# Shaping a minibinder against a DUF4258 domain-containing protein

Target sequence: MAIVERIKGSLKIIIWRRHARREAEDENISESMLEDALRKEFVLVEHYPQDPYGEGALVIVFIDGKPVHMVLSPRESLCYLVTVYVPDPARWDPTFTRRKRK

Starting binder: NSSRSRIDKKIVISALRRVAPQFGLPPDIEKDVIEAIREDENLKRFTDLRYLLESVLDDHEEFEDGQGSEVSFINAFLDRLEEKIEEEEAQ

Computed backbone of the complex, before any changes:
């Protein structure tokens, strides 16, 4: 099953890693607004099939026009929200979906 | 925000040294990351640490982006750092 389909099926229960909560607080991002945005629509940015700590993906949502990146690690019935950050425009293209060249 | 305190660099470096071997970070790259942490005067948020680590690791081909190794390492490091901060606060 494709990672996007696995994520969509896992969003009933979202488990925030502790550092992800701190990251959201640091950026003044409402946790409930972020979860609502994620359940409505997200775009896959990168897929990490061979992560030592479990398959994951980088996705993007927009909160009041602000781009927000998240790493998600889906399980069968829940999804870990591993990290939350505002992507650096110096490192990402204008859509924040492709890395600028190294 | 002027009220945000800096992250304790000793705890940051301790977390880095714990996690780096688990991800096979070469010792010379680990030294470069530690030096960058010591030189940076604006480490207040976990996002600051993420940007710093991303900057240092971009110069090292041994840690390829496209396989998620950099992302996995940074996330594991931040998770360990948060755990250490919580341990210090509990004392």
């Amino acid at each position: 099953m494709a990672i996007v389909e696995r994520i969509k099926g896992s969003l009933k229960i979202i488990i925030w890693r502790r550092h992800a909560r701190r990251e959201a607080e640091d950026e003044n991002i409402s946790e409930s607004m972020l979860e609502d945005a994620l359940r409505k629509e997200f775009v896959l940015v990168e897929h990490y099939p061979q992560d030592p700590y479990g398959e994951g993906a980088l996705v993007i949502v927009f909160i009041d026009g602000k781009p927000v990146h998240m790493v998600l690690s889906p399980r069968e019935s829940l999804c870990y929200l591993v990290t939350v950050y505002v992507p650096d425009p110096a490192r990402w293209d204008p859509t924040f979906t492709r890395r600028k060249r190294k | 925000n002027s009220s945000r305190s800096r992250i304790d660099k000793k705890i940051v470096i301790s977390a880095l040294r714990r996690v780096a071997p688990q991800f096979g970070l070469p010792p010379d790259i680990e030294k470069d990351v530690i030096e960058a942490i010591r030189e940076d005067e604006n480490l207040k948020r976990f996002t600051d640490l993420r940007y710093l680590l991303e900057s240092v690791l971009d110069d090292h081909e041994e840690f390829e982006d496209g396989q998620g190794s950099e992302v996995s390492f940074i996330n594991a490091f931040l998770d360990r750092l948060e755990e250490k901060i919580e341990e210090e606060e509990a004392q």

Every structure and binding outcome here comes from prediction, and none has been measured.

## The patch around target D88 and R91

Do Y51W, E54Y and D65E make the starting design a better or a worse binder?

Result: A far worse one, by prediction. In binder helix 3, Y51 hydrogen-bonds to the backbone of target V86, and E54 pairs with target R91. The swaps remove the hydroxyl and the charge that probably support these links, while loop residue D65 has no steady contact to lose. The mutant cannot be placed reliably, so the starting design remains the current lead.

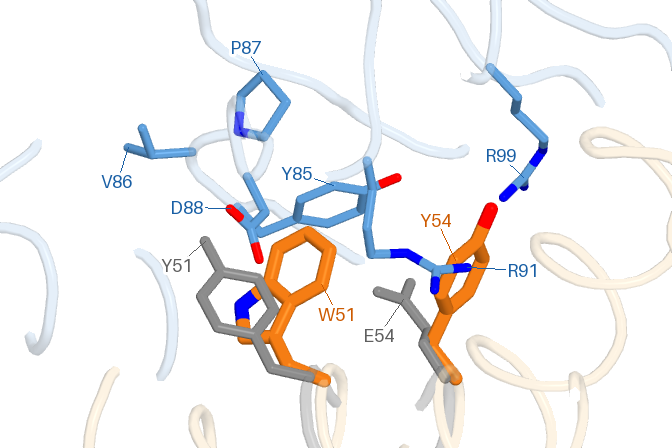
Y51W and E54Y are overlaid on the earlier pose, with old side chains gray, new ones orange, and target residues including V86, D88 and R91 blue. Each close-up shows one of several predicted models, with close polar atoms joined by dashes; the description keeps to bonds found in a majority of the models.

## The target's helical face and nearby strands

Rate F46V, S72L and D79E together: do they help, hurt or change nothing?

Result: They hurt predicted binding, and the pose is uncertain. F46 in binder helix 3 lies across target H19, R22 and E23, a surface valine may be too small to cover. In helix 4, S72 and D79 start with hydrogen bonds to target D51 and H19, respectively, so any of the swaps could be responsible.

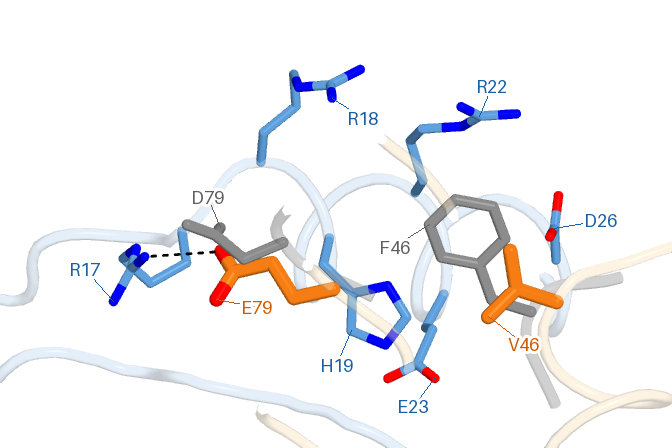
F46V and D79E appear beside target H19, R22, E23 and D26.

Would a mutant with R45A, D58N and E86F be a stronger or a weaker candidate?

Result: Far weaker, the prediction suggests, with no dependable pose. Binder R45 (loop), D58 (helix 3) and E86 (helix 4) form salt bridges with target E27, R91 and R18, respectively. Each becomes neutral, which plausibly spoils the charge match across the interface.

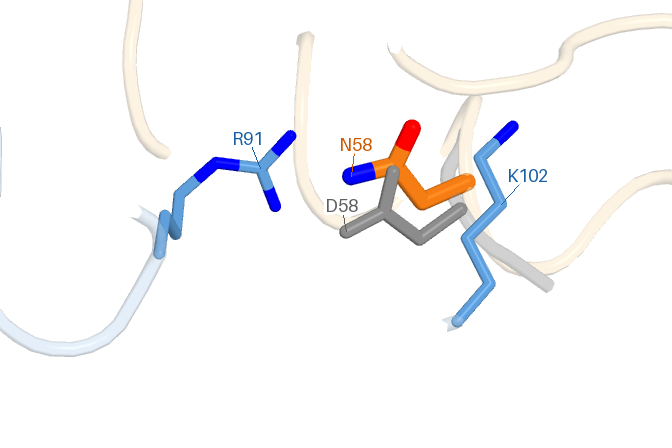
D58N is overlaid on the earlier pose near target R91 and K102.

Were the binder to carry T47R and A76V, how would it fare against the current lead?

Result: Better, in the prediction. In helix 3, arginine turns threonine's hydrogen bond with target E27 into a salt bridge with added packing. In helix 4, valine rests against target Y53, which alanine only grazes. Either gain could matter, and both swaps carry forward.

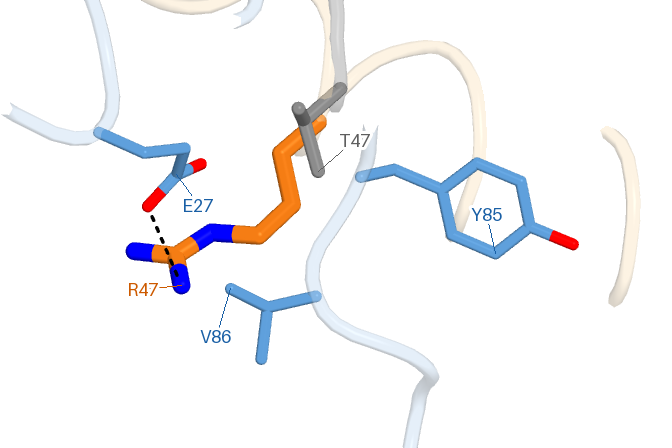
T47R is shown with target E27, Y85 and V86.

Is the binder better or worse with N75A, V76S and E82Q?

Result: Far worse, as modelled, with no reliable placement. In the current lead's helix 4, N75 sits against target V82 and T83, V76 meets target Y53, and E82 pairs with target R22. Smaller side chains may cost packing, and glutamine gives up a charge, but these effects cannot be separated.

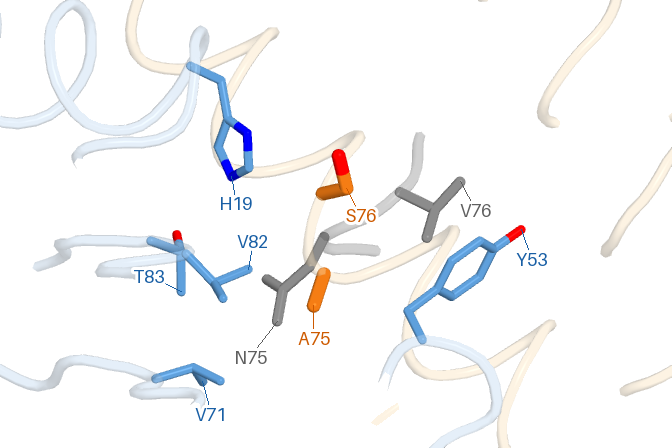
N75A and V76S are overlaid on the earlier pose beside target Y53, V82 and T83.

Are R50I, Q67V and S72N helpful, harmful or neutral?

Result: Very harmful to predicted binding, leaving the pose unresolved. R50 in binder helix 3 forms a salt bridge with target E23, hydrogen-bonds to target T83 and leans on target Y85. Isoleucine lacks its reach and charge, making this a plausible cause. Helix 4 also changes at Q67, which skims target Y48, and at S72.

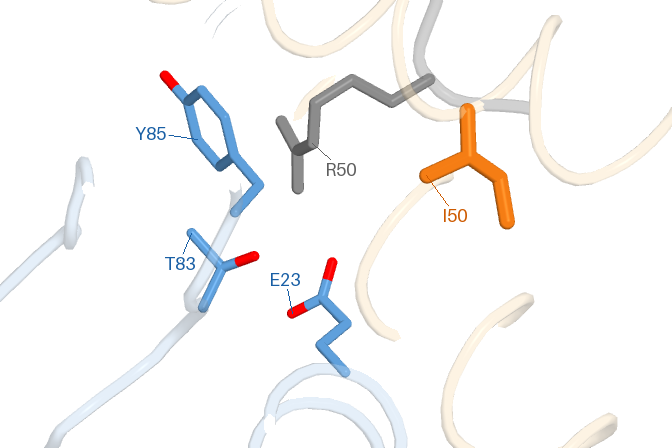
R50I is overlaid on the earlier pose near target E23, T83 and Y85.

## The loop at target Y53

Would F23L with E61D give a stronger or a weaker candidate?

Result: Far weaker, the model suggests, and no convincing pose emerges. F23 in binder helix 1 rests on target Y53 in the current lead, an aromatic contact that leucine may imitate poorly. Binder loop residue E61 has no steady partner, though shortening it could matter indirectly.

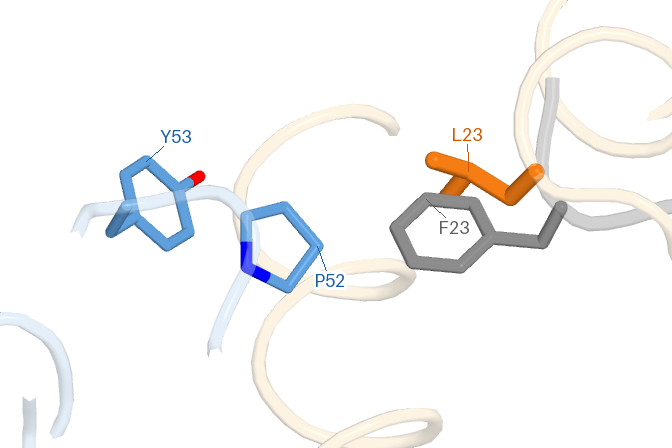
F23L appears next to target P52 and Y53.

## Binder helix 4 and its surroundings

How would a mutant carrying G66N, N75A and D79E compare with the current lead?

Result: It is predicted to fare far worse, with no trustworthy pose. Binder loop residue G66 only brushes target E46 and R99, but glycine may permit a useful backbone turn. N75A again trims the side chain facing target V82 and T83, while D79E lengthens the one bonded to target H19.

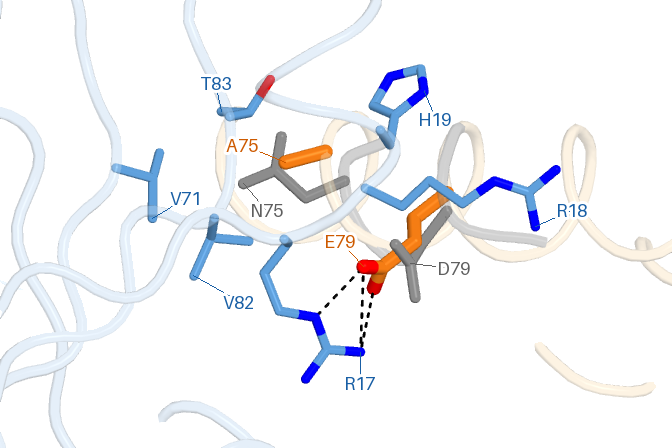
D79E and N75A are shown with target R18, H19, V82 and T83.

Do Q67P, V71Q and D79E make a better or a worse binder?

Result: A far better one, by prediction, and all three helix 4 swaps carry forward. Binder Q71 keeps valine's packing against target Y48, reaches target V71 and hydrogen-bonds to target Y85. Binder E79 retains the bond to target H19 and adds bonds to the backbone of target R18 and H19. P67 loses glutamine's faint contact with target Y48. Longer polar side chains seem to reach additional partners, although D79E also appears in two losing mutants and is no guarantee of improvement.

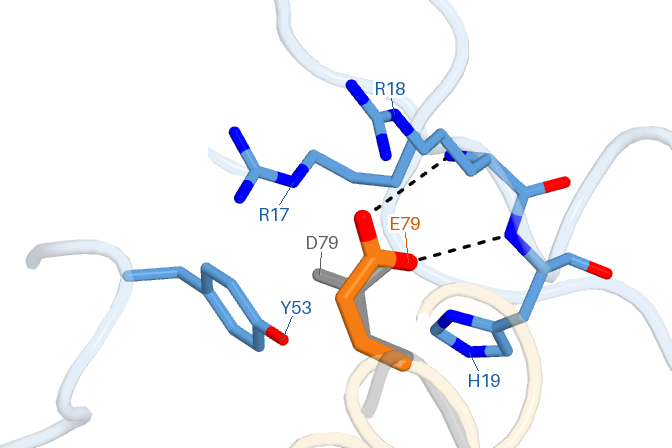
D79E appears among target R17, R18, H19 and Y53.

Rate D58A, E64G and E82Q: helpful, harmful or neutral?

Result: Helpful to predicted binding, so all three join the current lead. Binder positions 58 (helix 3), 64 (loop) and 82 (helix 4) give up salt bridges to target R91, K102 and R22, respectively, though Q82 keeps its packing. Elsewhere, binder E83 gains a salt bridge to target R18 and P67 settles against target R99, while E79 loses packing with target H19. The gains may compensate, but the contacts do not fully explain the improvement.

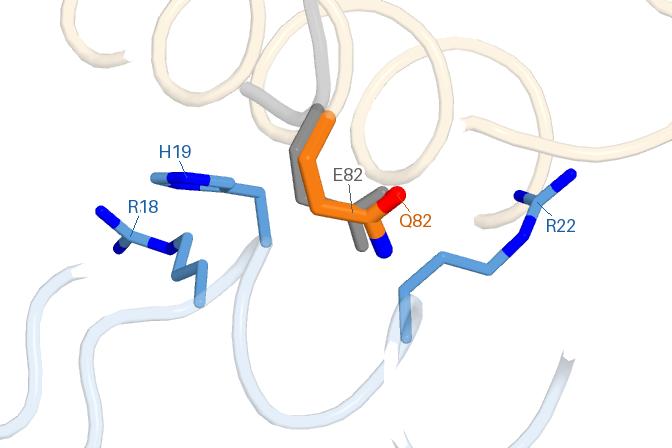
E82Q is shown beside target R18, H19 and R22.

Would N42D with N75A be a stronger or a weaker candidate?

Result: Weaker, it appears from the model. Binder loop position 42 has no steady contact either way. A75 only grazes the target where asparagine fits against target V82 and T83, and binder R50 loses its salt bridge to target E23. Alanine probably leaves this spot underfilled.

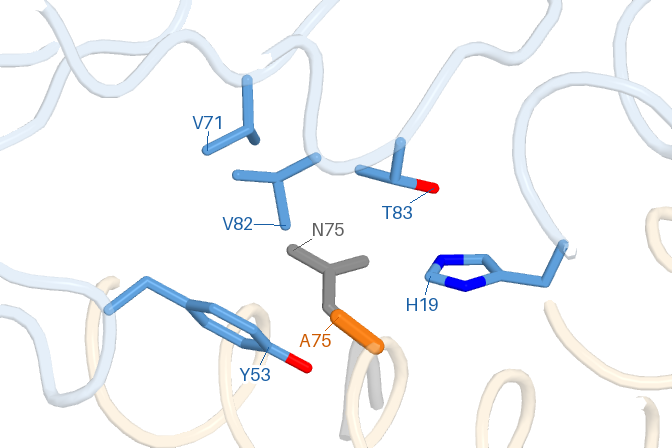
N75A appears near target H19, Y53, V82 and T83.

With P27S, R80V and I85E, how would the binder fare against the current lead?

Result: Worse, as predicted. E85 in helix 4 gains a salt bridge to target R22, which isoleucine hardly reaches, yet binder E79 loses its hold on target R18, and Y51 its bond to the target D88 backbone. Binder positions 27 (helix 2) and 80 (helix 4) have no steady contact before or after. An added charge pair need not improve the whole interface.

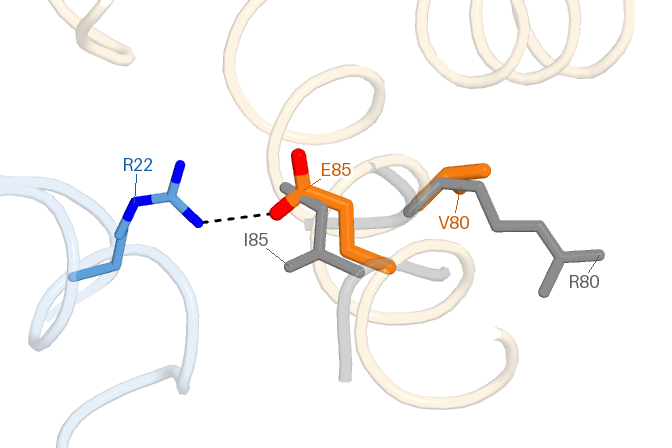
I85E and R80V are shown with target R22.

Is a mutant with P67V, N75R and E79W a better or a worse binder?

Result: Far worse, by prediction. Binder R75 gains a salt bridge to target D51, and W79 lies against target H19, Y53 and V82. However, glutamate's hydrogen bonds to target R18 and H19 vanish, as does proline's contact with target R99. Binder F46, R50 and Y51 also lose polar contacts, suggesting that the added bulk disturbs the fit of helix 3.

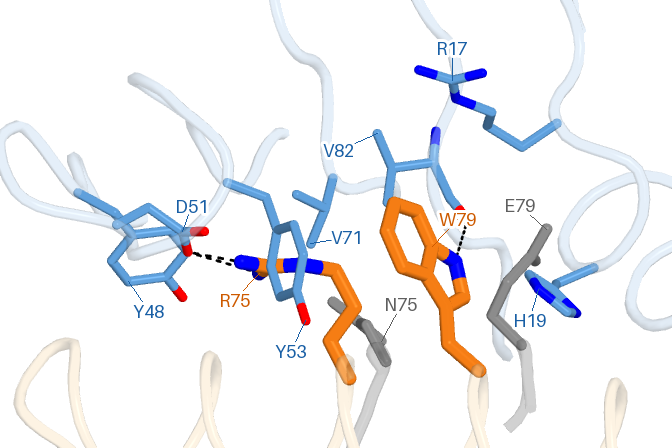
E79W and N75R appear with target H19, D51, Y53 and V82.

## Binder helices 1 and 2, behind the interface

Do V12L and P27S help, hurt or make no difference?

Result: They greatly hurt predicted binding. Neither position, in helices 1 and 2 respectively, steadily touches the target before or after. Binder Q71 nevertheless loses its hydrogen bond to target Y48, and Y51 its bond to target D88, while some packing is gained elsewhere. A shift within the binder is possible, but direct contacts do not explain so large a drop.

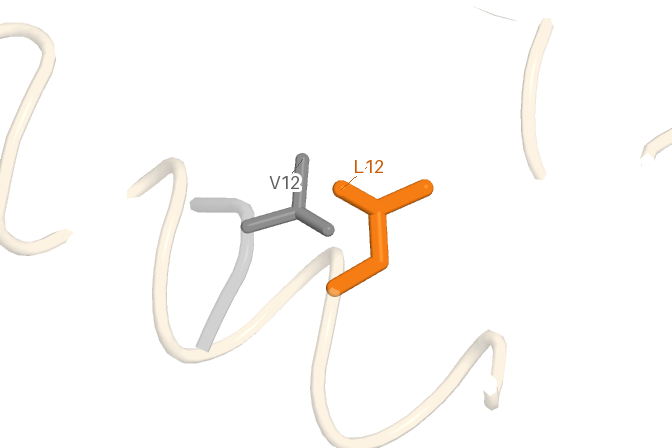
V12L is shown with no target residue close enough to draw.

Would E30R, E39K and N42D yield a stronger or a weaker candidate?

Result: Far weaker, the prediction indicates, with no settled pose. Binder E30 and E39 in helix 2 and loop residue N42 have no steady target partners, so contacts offer no explanation. The charge reversals might alter the binder's fold or overall electrostatics.

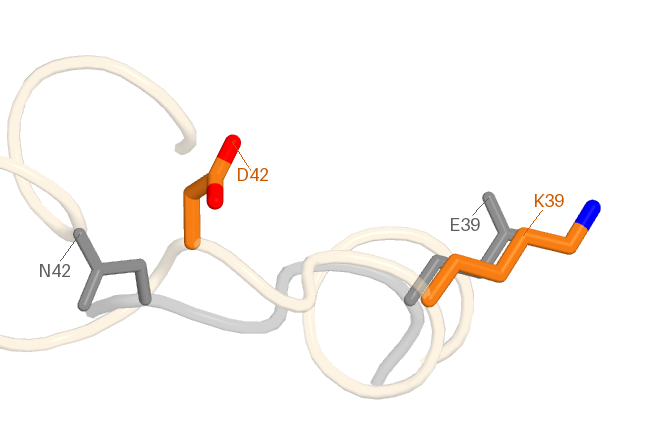
N42D and E39K are overlaid on the earlier pose, with no target residue near enough to draw.

## Around target Y48, Y85 and R99

Were the binder to carry S55A, E70S and Q71V, how would it compare with the current lead?

Result: Far worse, as computed, and it cannot be positioned with confidence. S55 in binder helix 3 hydrogen-bonds to target R91. In helix 4, E70 pairs with target R99, and Q71 bonds to target Y48 and Y85. The swaps remove the hydroxyl, charge and amide involved, which fits a need for polar partners here without singling out one.

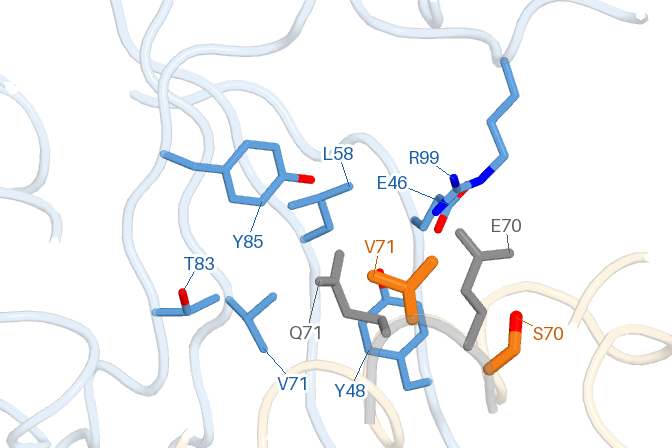
Q71V and E70S appear with target Y48, V71, Y85 and R99.

## What this target wants from a binder

The best design carries T47R, D58A, E64G, Q67P, V71Q, A76V, D79E and E82Q. Its interface is confidently modelled, and it is predicted to bind far better than the start.

Final binder: NSSRSRIDKKIVISALRRVAPQFGLPPDIEKDVIEAIREDENLKRFRDLRYLLESVLADHEEFGDGPGSEQSFINVFLERLQEKIEEEEAQ

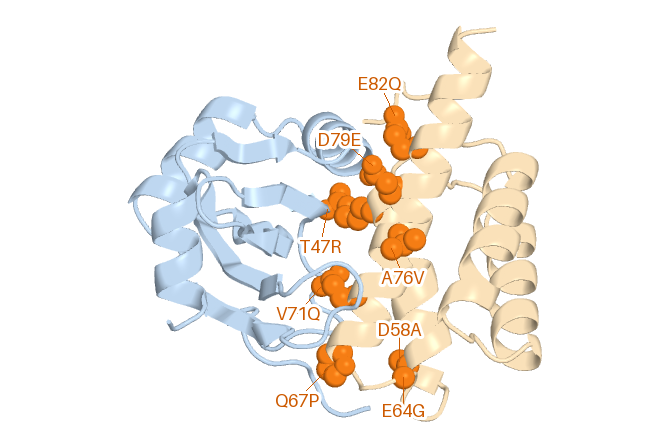
The final complex shows the target in pale blue and the binder in pale orange, with side chains that differ from the start as orange spheres.

Because the swaps come in groups, each position's preference is an inference. On binder helix 3, the predictions favor aromatic F46 against the target helix, arginines at 47 and 50 facing target E27 and E23, and Y51 bonding to the target backbone.

On binder helix 4, they favor glutamine at 71 for target Y48 and Y85, asparagine at 75 against target V82 and T83, and valine at 76 against target Y53. Glutamate at 79 reaches the backbone of target R18 and H19, while acidic binder residues at 83 and 86 pair with target R18. The salt bridges from binder positions 58, 64 and 82 appear dispensable.

The predictions disfavor mutants that shrink or enlarge binder N75, put a bulky ring at 79, replace the phenylalanines at 23 and 46, or strip the polar groups from 50, 51 and 71. Swaps away from the contact surface also call for caution, since they too can sharply lower predicted binding.